# Side-chain choices in a minibinder against an ArsR family regulator

Target, a DNA-binding transcriptional regulator of the ArsR family: MSDEEIDRIFQALATATRRDILRRTIEDELSVSSLARDYDMSFAAVQKHVAVLEAAGLVIKRAEGRERLVRADPTMIARARALLARYEELWRSRIARLDALLAEQAGTEPPHDDARDPRTREGE

Starting minibinder, 63 residues: SLLDFAERLRRGMREMQRRIFFKYKGSFSIEEIRRAIERQLEDLPDPDRRAALRALEAVLASL

Backbone model:
Amino acid sequence: MSDEEIDRIFQALATATRRDILRRTIEDELSVSSLARDYDMSFAAVQKHVAVLEAAGLVIKRAEGRERLVRADPTMIARARALLARYEELWRSRIARLDALLAEQAGTEPPHDDARDPRTREGE
Amino acid sequence: SLLDFAERLRRGMREMQRRIFFKYKGSFSIEEIRRAIERQLEDLPDPDRRAALRALEAVLASL
């Protein structure tokens, strides 16, 4: 998956309105007119949101009569989900590595609360 | 669904970072832990790095 494709998906998912459009169009087609009414937005403003979703491949538009219908693309939704799952795994791996590094450094006995008894620490 | 997963991912990033701060606050300063987290992020691709830095800022603000 290219960096450009990834950026478009993250950009598309960054706005609450666009995420809501995706959620509502997974099982149903909705017209741009009905979306504009539901969000109290101009037709042009909704079209801009839909264009960002379409550029990321997350929705499909089709004309039916005088209406423009929008539906989430289930294939691209599955790809976006797989992408986010890979990022979750990458992030989890980095946190686990950080945890191990900090645990080892905490165990190298910085002068925390005791350590230096009558015997000085030399010869180890 | 995708929306549930995206929201869970953002929350998980904050939760994982918060756990590191909680676990090591007795051994390291907050600033030391912050720098260590930032170092782990330096070589991530930009979309990942920006998301993780945003989560870090949110955790720091809540401490």
């Amino acid at each position: 998956m290219s960096d450009e494709e990834i950026d478009r998906i993250f950009q598309a998912l960054a706005t609450a309105t666009r995420r809501d459009i995706l959620r509502r169009t997974i099982e149903d087609e909705l017209s741009v007119s009905s979306l504009a009414r539901d969000y109290d937005m101009s037709f042009a403003a909704v079209q801009k949101h839909v264009a960002v979703l379409e550029a990321a491949g997350l929705v499909i538009k089709r004309a039916e009569g005088r209406e423009r219908l929008v539906r989430a693309d289930p294939t691209m939704i599955a790809r976006a989900r797989a992408l986010l799952a890979r990022y979750e795994e990458l992030w989890r791996s980095r946190i686990a590595r950080l945890d191990a590094l900090l645990a080892e450094q905490a165990g190298t006995e910085p002068p925390h609360d005791d350590a230096r008894d009558p015997r000085t620490r030399e010869g180890e | 669904s995708l929306l549930d997963f995206a929201e869970r991912l953002r929350r998980g990033m904050r939760e994982m970072q918060r756990r590191i701060f909680f676990k090591y606050k007795g051994s390291f300063s907050i600033e030391e832990i912050r720098r260590a987290i930032e170092r782990q992020l330096e070589d991530l691709p930009d979309p990942d790095r920006r998301a993780a830095l945003r989560a870090l800022e949110a955790v720091l603000a809540s401490l």

The site is helical and draws on two stretches of the target, D3 to R23 and I77 to A106. It offers nonpolar side chains such as F10, L13, L84, L90, W91 and L98, interspersed with charged ones such as D7, R19, R81, R94 and D99. The binder meets it with three helices and their adjoining loops.

All structures and binding effects described here are computed; nothing was measured. Each candidate is built on the current lead and compared with it, beginning with the starting design.

## 1. D48->F

Binder D48, in helix 3, rests against target Y87. With phenylalanine here, predicted affinity increases, and the candidate becomes the current lead.

F48 touches both Y87 and W91 of the target, and binder P45 also comes to lie against Y87. An aromatic ring probably suits these aromatic neighbours better than a carboxylate, which is costly to shield from water.

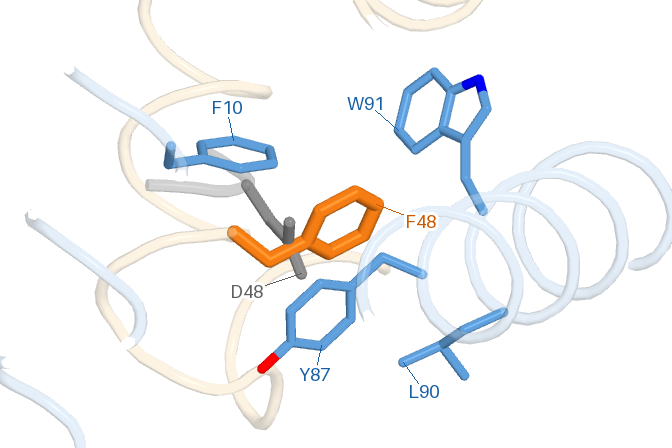
D48->F near target F10, Y87, L90 and W91, with the old side chain gray, the new one orange and target residues blue. The close-ups each come from a single predicted structure, whose polar contacts are dashed; a bond that most other predictions lack is treated as absent in the text.

## 2. L2->D

In the binder's opening loop, L2 contacts target I77, A80 and R81. The aspartate version is a better predicted binder and is carried forward.

D2 gives up that packing, and its backbone forms a hydrogen bond to R81. Binder L3 now reaches I77, while binder F5 trades target A85 and E88 for L13 and A80. The benefit may come from this resettling of the whole segment.

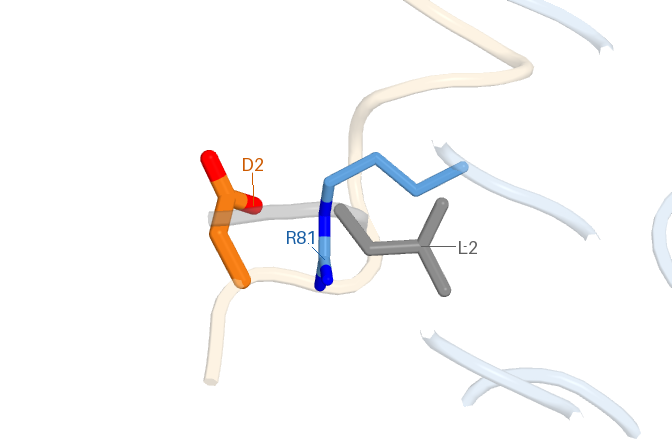
L2->D beside target R81, with the old binder overlaid on the new pose.

## 3. M16->S

M16, in binder helix 1, lies against target W91, R92 and I95. Predicted affinity increases with serine, so this substitution joins the lead.

S16 loses R92 but keeps I95 and makes a hydrogen bond to W91. Binder I20 shifts from target I95 to L98, and F48 from target F10 to L90. A small polar partner for the tryptophan, together with this repacking, plausibly outweighs the lost bulk.

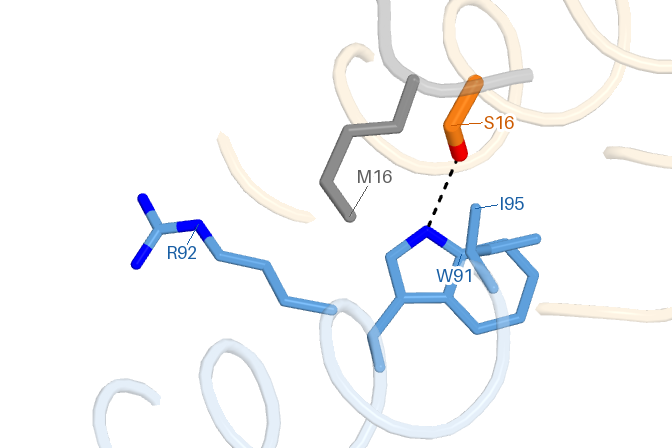
M16->S with target W91, R92 and I95.

## 4. R10->L and K23->N

Both positions are in binder helix 1. R10 touches target F10 and hydrogen-bonds to its backbone, while K23 forms a salt bridge with target D99. Together, the substitutions leave predicted affinity about the same, and neither is kept.

L10 still contacts F10, but N23 has no stable partner. Either the lost polar contacts are worth little or the two changes offset each other.

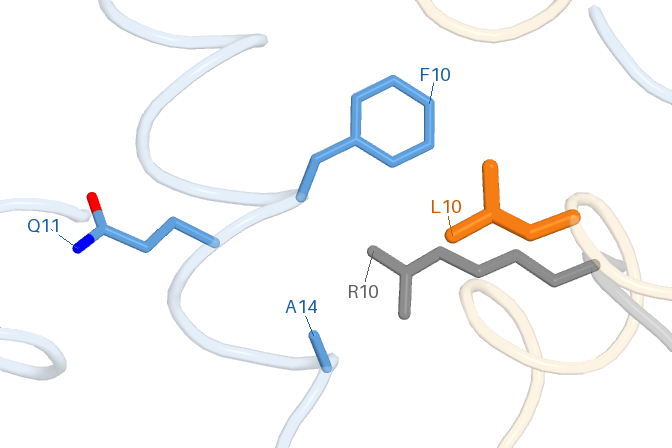
R10->L with target F10, Q11 and A14.

## 5. L41->I

Binder L41, in helix 2, sits against target W91. Isoleucine gives a comparable predicted binder, and the lead keeps leucine.

I41 holds the same contact. Binder I20 gains target I95 and binder L44 gains W91, without evident benefit. Either branched hydrocarbon seems adequate beside the tryptophan.

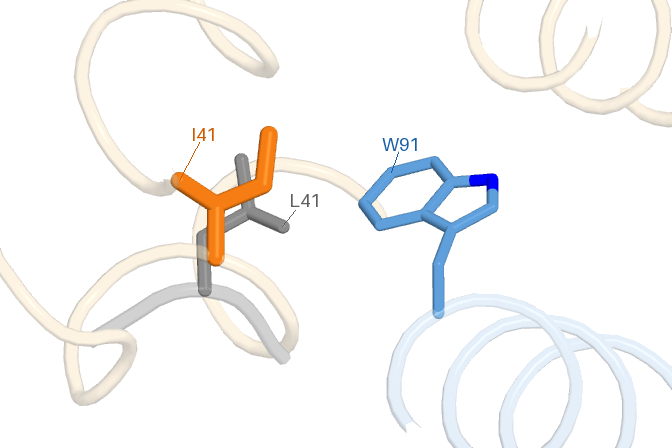
L41->I beside target W91.

## 6. F5->Y

F5, in binder helix 1, nestles among target L13, A80, R81 and L84. Adding a hydroxyl to its ring makes a poorer predicted binder, so F5 stays.

Y5 retains only L84, and the hydrogen bond from the backbone of binder D2 to R81 disappears. This largely nonpolar patch may not accommodate the longer, more polar side chain.

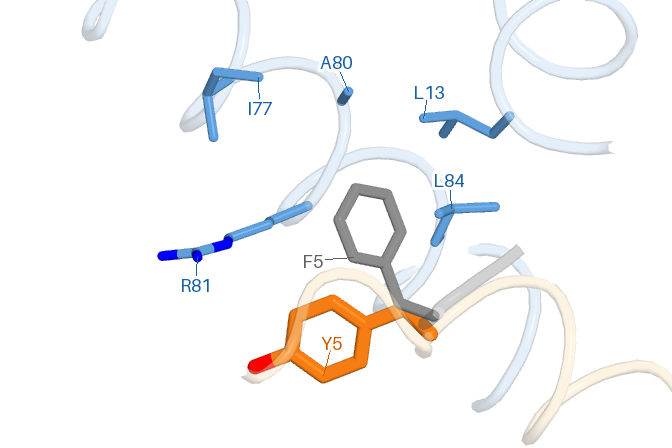
F5->Y among target L13, I77, A80, R81 and L84.

## 7. Q40->K

In binder helix 2, Q40 touches target L98 and hydrogen-bonds through its backbone to target R94. Predicted affinity decreases with lysine, and the candidate is set aside.

K40 keeps both contacts, so they do not explain the result. A positive charge near target R94 and R97 may be unfavorable. Distant contacts also change, with binder L9 and R10 both losing their packing against target F10.

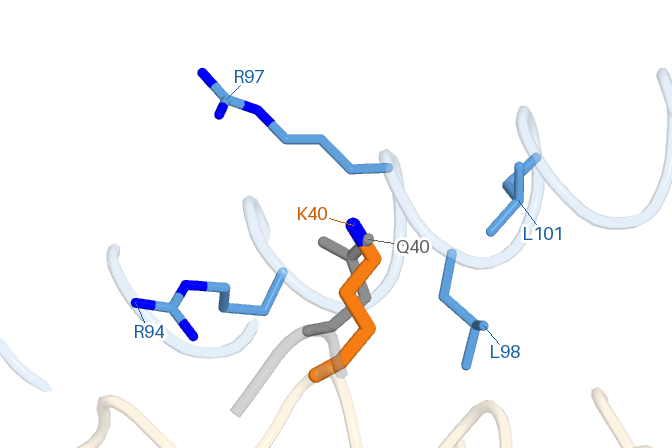
Q40->K with target R94, R97, L98 and L101.

## 8. S1->E

The binder's first residue, S1, makes no consistent contact with the target. Glutamate leaves predicted affinity essentially unchanged and is not adopted.

E1 reaches target I26, and binder L3 picks up target I77. Contacts at a chain end may be too mobile to contribute much.

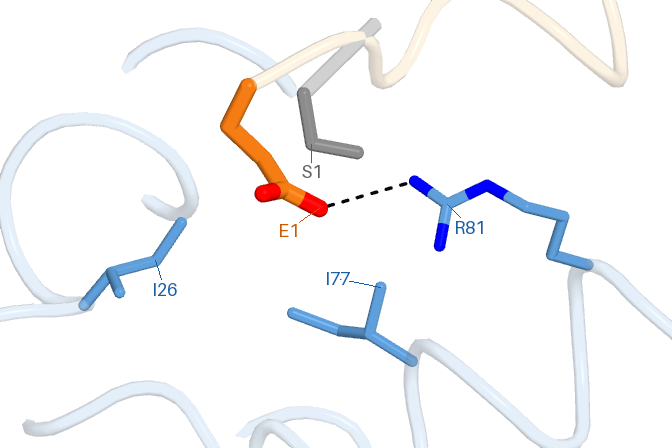
S1->E near target I26, I77 and R81.

## 9. L44->E

L44, in the loop between binder helices 2 and 3, leans on target L90 and R94. The glutamate candidate is a far poorer predicted binder, and the lead retains L44.

The complex cannot be modelled with confidence, so its contacts are unknown. A likely reason is that glutamate puts a charge where target L90 needs nonpolar cover, a cost that nearby R94 apparently cannot repay.

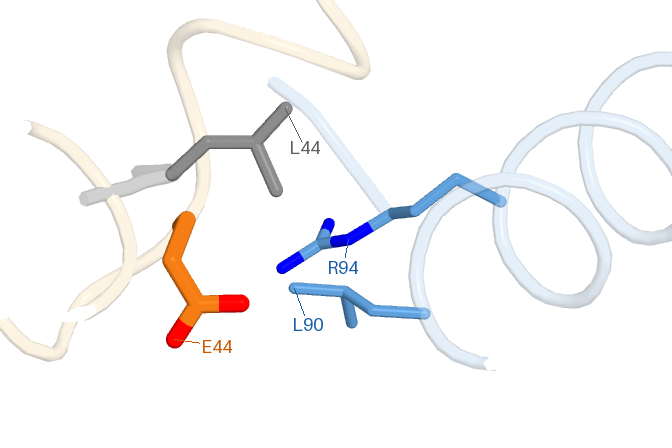
L44->E with target L90 and R94.

## 10. D4->E and P47->N

Binder D4, in the opening loop, only grazes target R19. P47, in helix 3, contacts target D3, I6 and D7. Predicted affinity holds roughly level with the pair, and the current lead stands.

E4 forms salt bridges with target R19 and R23. N47 hydrogen-bonds to D7 and touches target Q11, but leaves D3 and I6, and binder R50 loses its salt bridge to D7. Gains and losses may cancel, though the two substitutions cannot be judged separately.

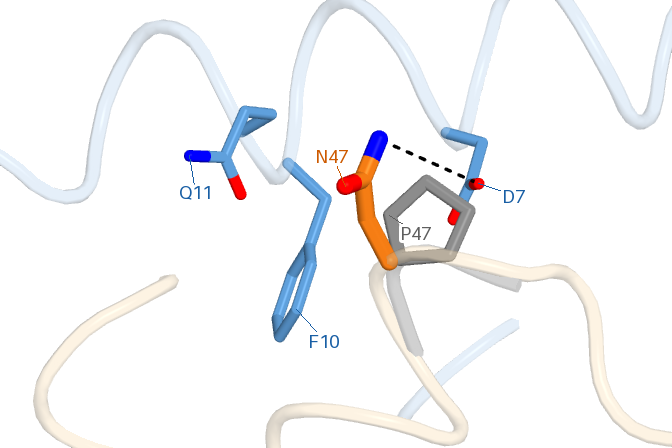
P47->N with target D7, F10 and Q11, the old binder overlaid on the new pose.

## 11. D43->Y

Binder loop residue D43 makes a salt bridge with target R94. Tyrosine yields neither a better nor a poorer predicted binder, so D43 remains.

Y43 lies against R94, and binder L44 gains target W91. The added packing may compensate for the missing charge pair.

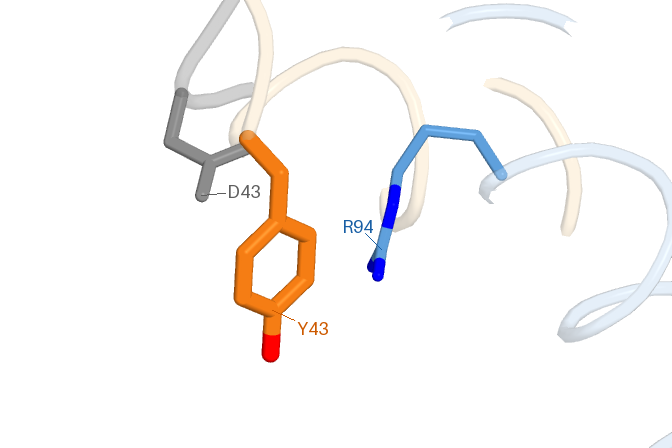
D43->Y beside target R94.

## 12. F5->S

This substitution removes the binder ring that contacts target L13, A80, R81 and L84. Predicted affinity decreases, and the lead is unchanged.

S5 touches only L84. Binder D2 exchanges its backbone hydrogen bond to R81 for a salt bridge, and binder A6 moves against L84. Serine is probably too small and polar to cover the patch.

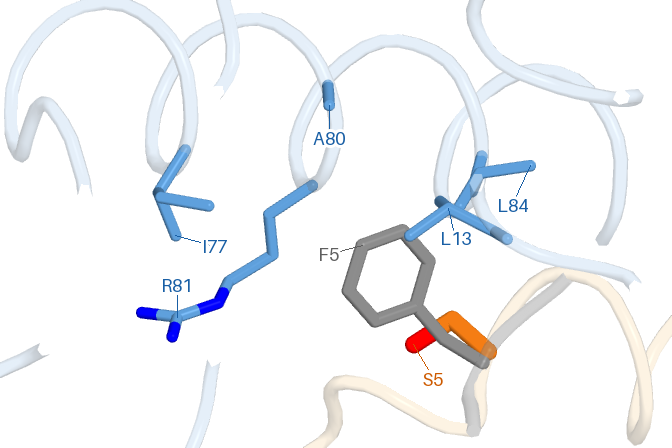
F5->S among target L13, I77, A80, R81 and L84.

## 13. D43->E

Here binder D43, the salt-bridge partner of target R94, is lengthened by one carbon. The result is a similar predicted binder, which is not carried forward.

E43 only brushes R94. As with tyrosine, the bridge goes without a clear penalty, suggesting that it contributes little.

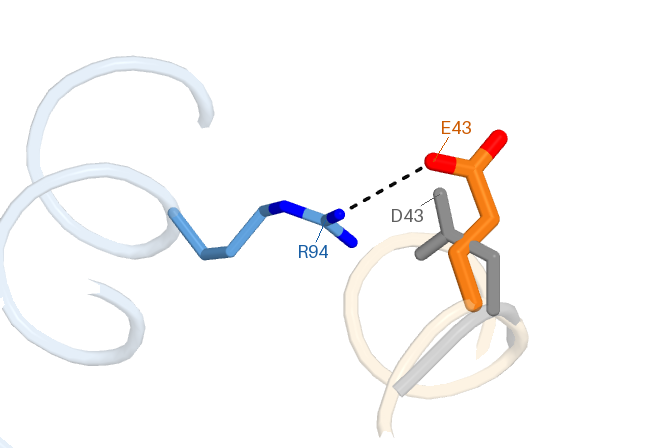
D43->E beside target R94.

## 14. R10->K and D46->G

Binder R10, in helix 1, contacts target F10 and hydrogen-bonds to its backbone. Binder D46, in helix 3, lies near the like charge of target D3. With both replaced, predicted affinity increases, and this candidate becomes the current lead.

K10 makes only slight contact with target A14, as does G46 with D3, while binder L3 regains target I77. Relief of repulsion between the two aspartates is a plausible explanation, but neither substitution is tested alone.

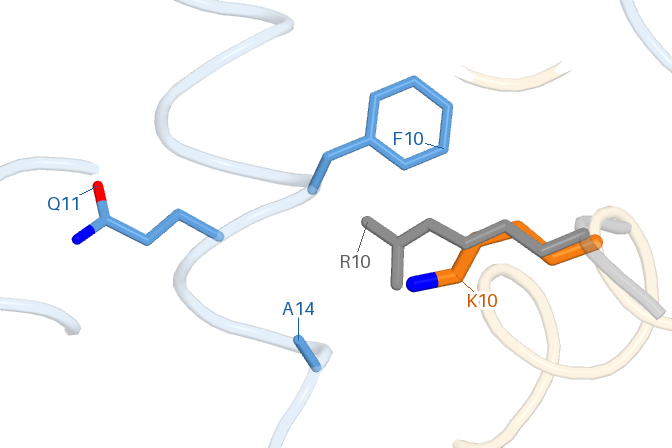
R10->K with target F10, Q11 and A14.

## 15. F28->D

F28, in the loop after binder helix 1, covers target L102, Q105 and A106. Aspartate makes little difference to predicted affinity, and the lead keeps F28.

D28 merely skims L102 and Q105. The lost packing lies at the edge of the site, which may be why it matters so little.

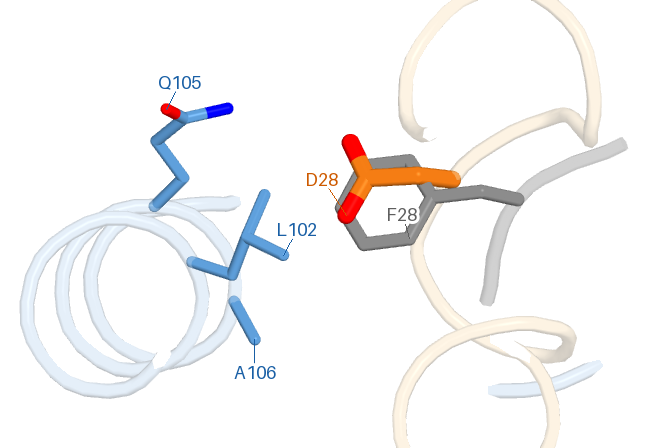
F28->D with target L102, Q105 and A106.

## 16. E7->Y

In binder helix 1, E7 has only marginal contact with target L13, A14 and R19. Tyrosine makes a poorer predicted binder and is dropped.

Y7 just reaches R19, and binder L41 loses its contact with target W91. The local contacts offer no clear explanation, although glutamate may supply a longer-range attraction to R19.

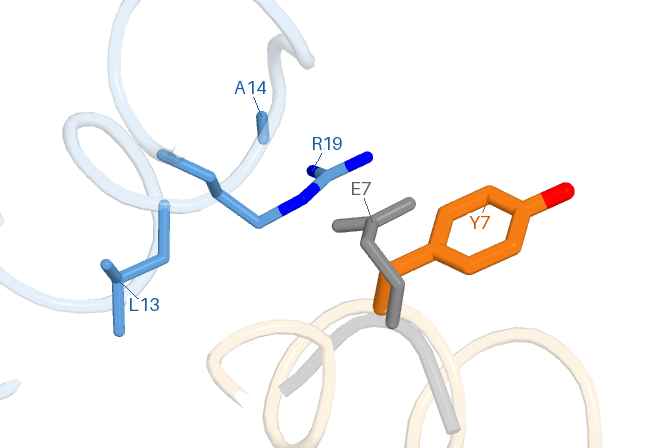
E7->Y near target L13, A14 and R19.

## 17. F5->L

Leucine replaces the ring of binder F5, which sits against target L13, A80, R81 and L84. Predicted affinity decreases, so phenylalanine is retained.

L5 keeps R81 and L84 but misses L13 and A80. Binder R8 gains a salt bridge to target E88, while D2 loses its backbone hydrogen bond to R81 and L3 loses target I77. Taken with tyrosine and serine, this suggests that the patch selects for shape as well as nonpolar character.

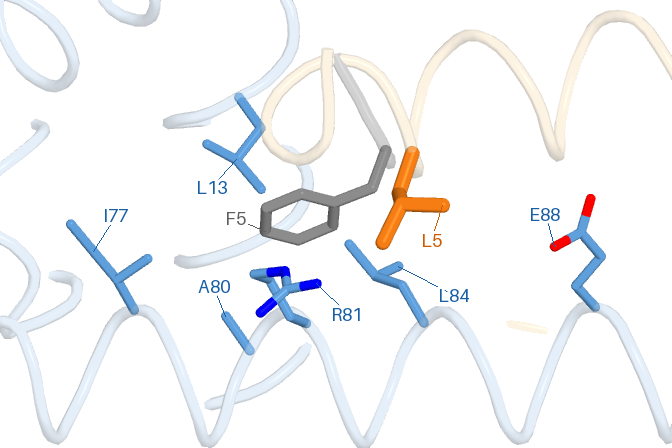
F5->L among target L13, I77, A80, R81, L84 and E88.

## The resulting design

The best design is candidate 14, a far better predicted binder than the start, with a confidently modelled interface. It carries L2->D, R10->K, M16->S, D46->G and D48->F.

Final sequence: SDLDFAERLKRGMRESQRRIFFKYKGSFSIEEIRRAIERQLEDLPGPFRRAALRALEAVLASL

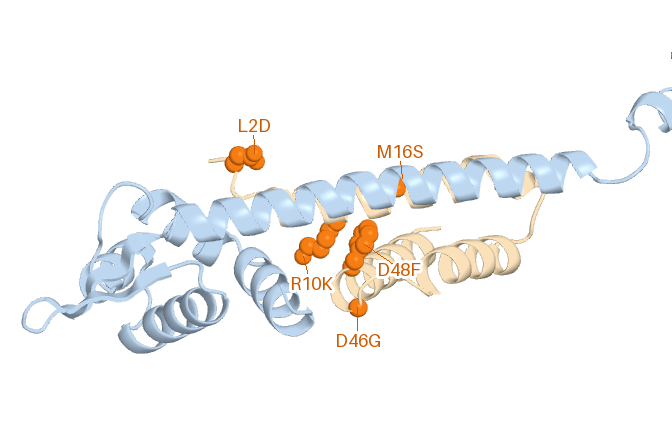
The whole final complex, with the target pale blue, the binder pale orange and side chains that differ from the start as orange spheres.

## What this target wants

The predictions favor nonpolar cover over target Y87, L90 and W91, with phenylalanine at binder position 48, leucine at 44, and leucine or isoleucine at 41. Binder M13, Q17 and A52 also surround W91, and at position 16 a small hydrogen-bonding serine is preferred to methionine.

At the patch formed by target L13, A80, R81 and L84, they favor phenylalanine at binder position 5 over every alternative tried, with aspartate nearby at position 2. Toward the other end of the site, binder Y24 contacts target D99, L102 and A103, although its importance is untested.

The modelled results argue against a negative charge at binder position 44 above all, and also against lysine at 40 and tyrosine at 7. They favor K10 and G46 as a pair, possibly because this keeps an acid away from target D3. Binder positions 1, 28 and 43 tolerate the substitutions tried, and extra salt bridges alone are no assurance of higher predicted affinity.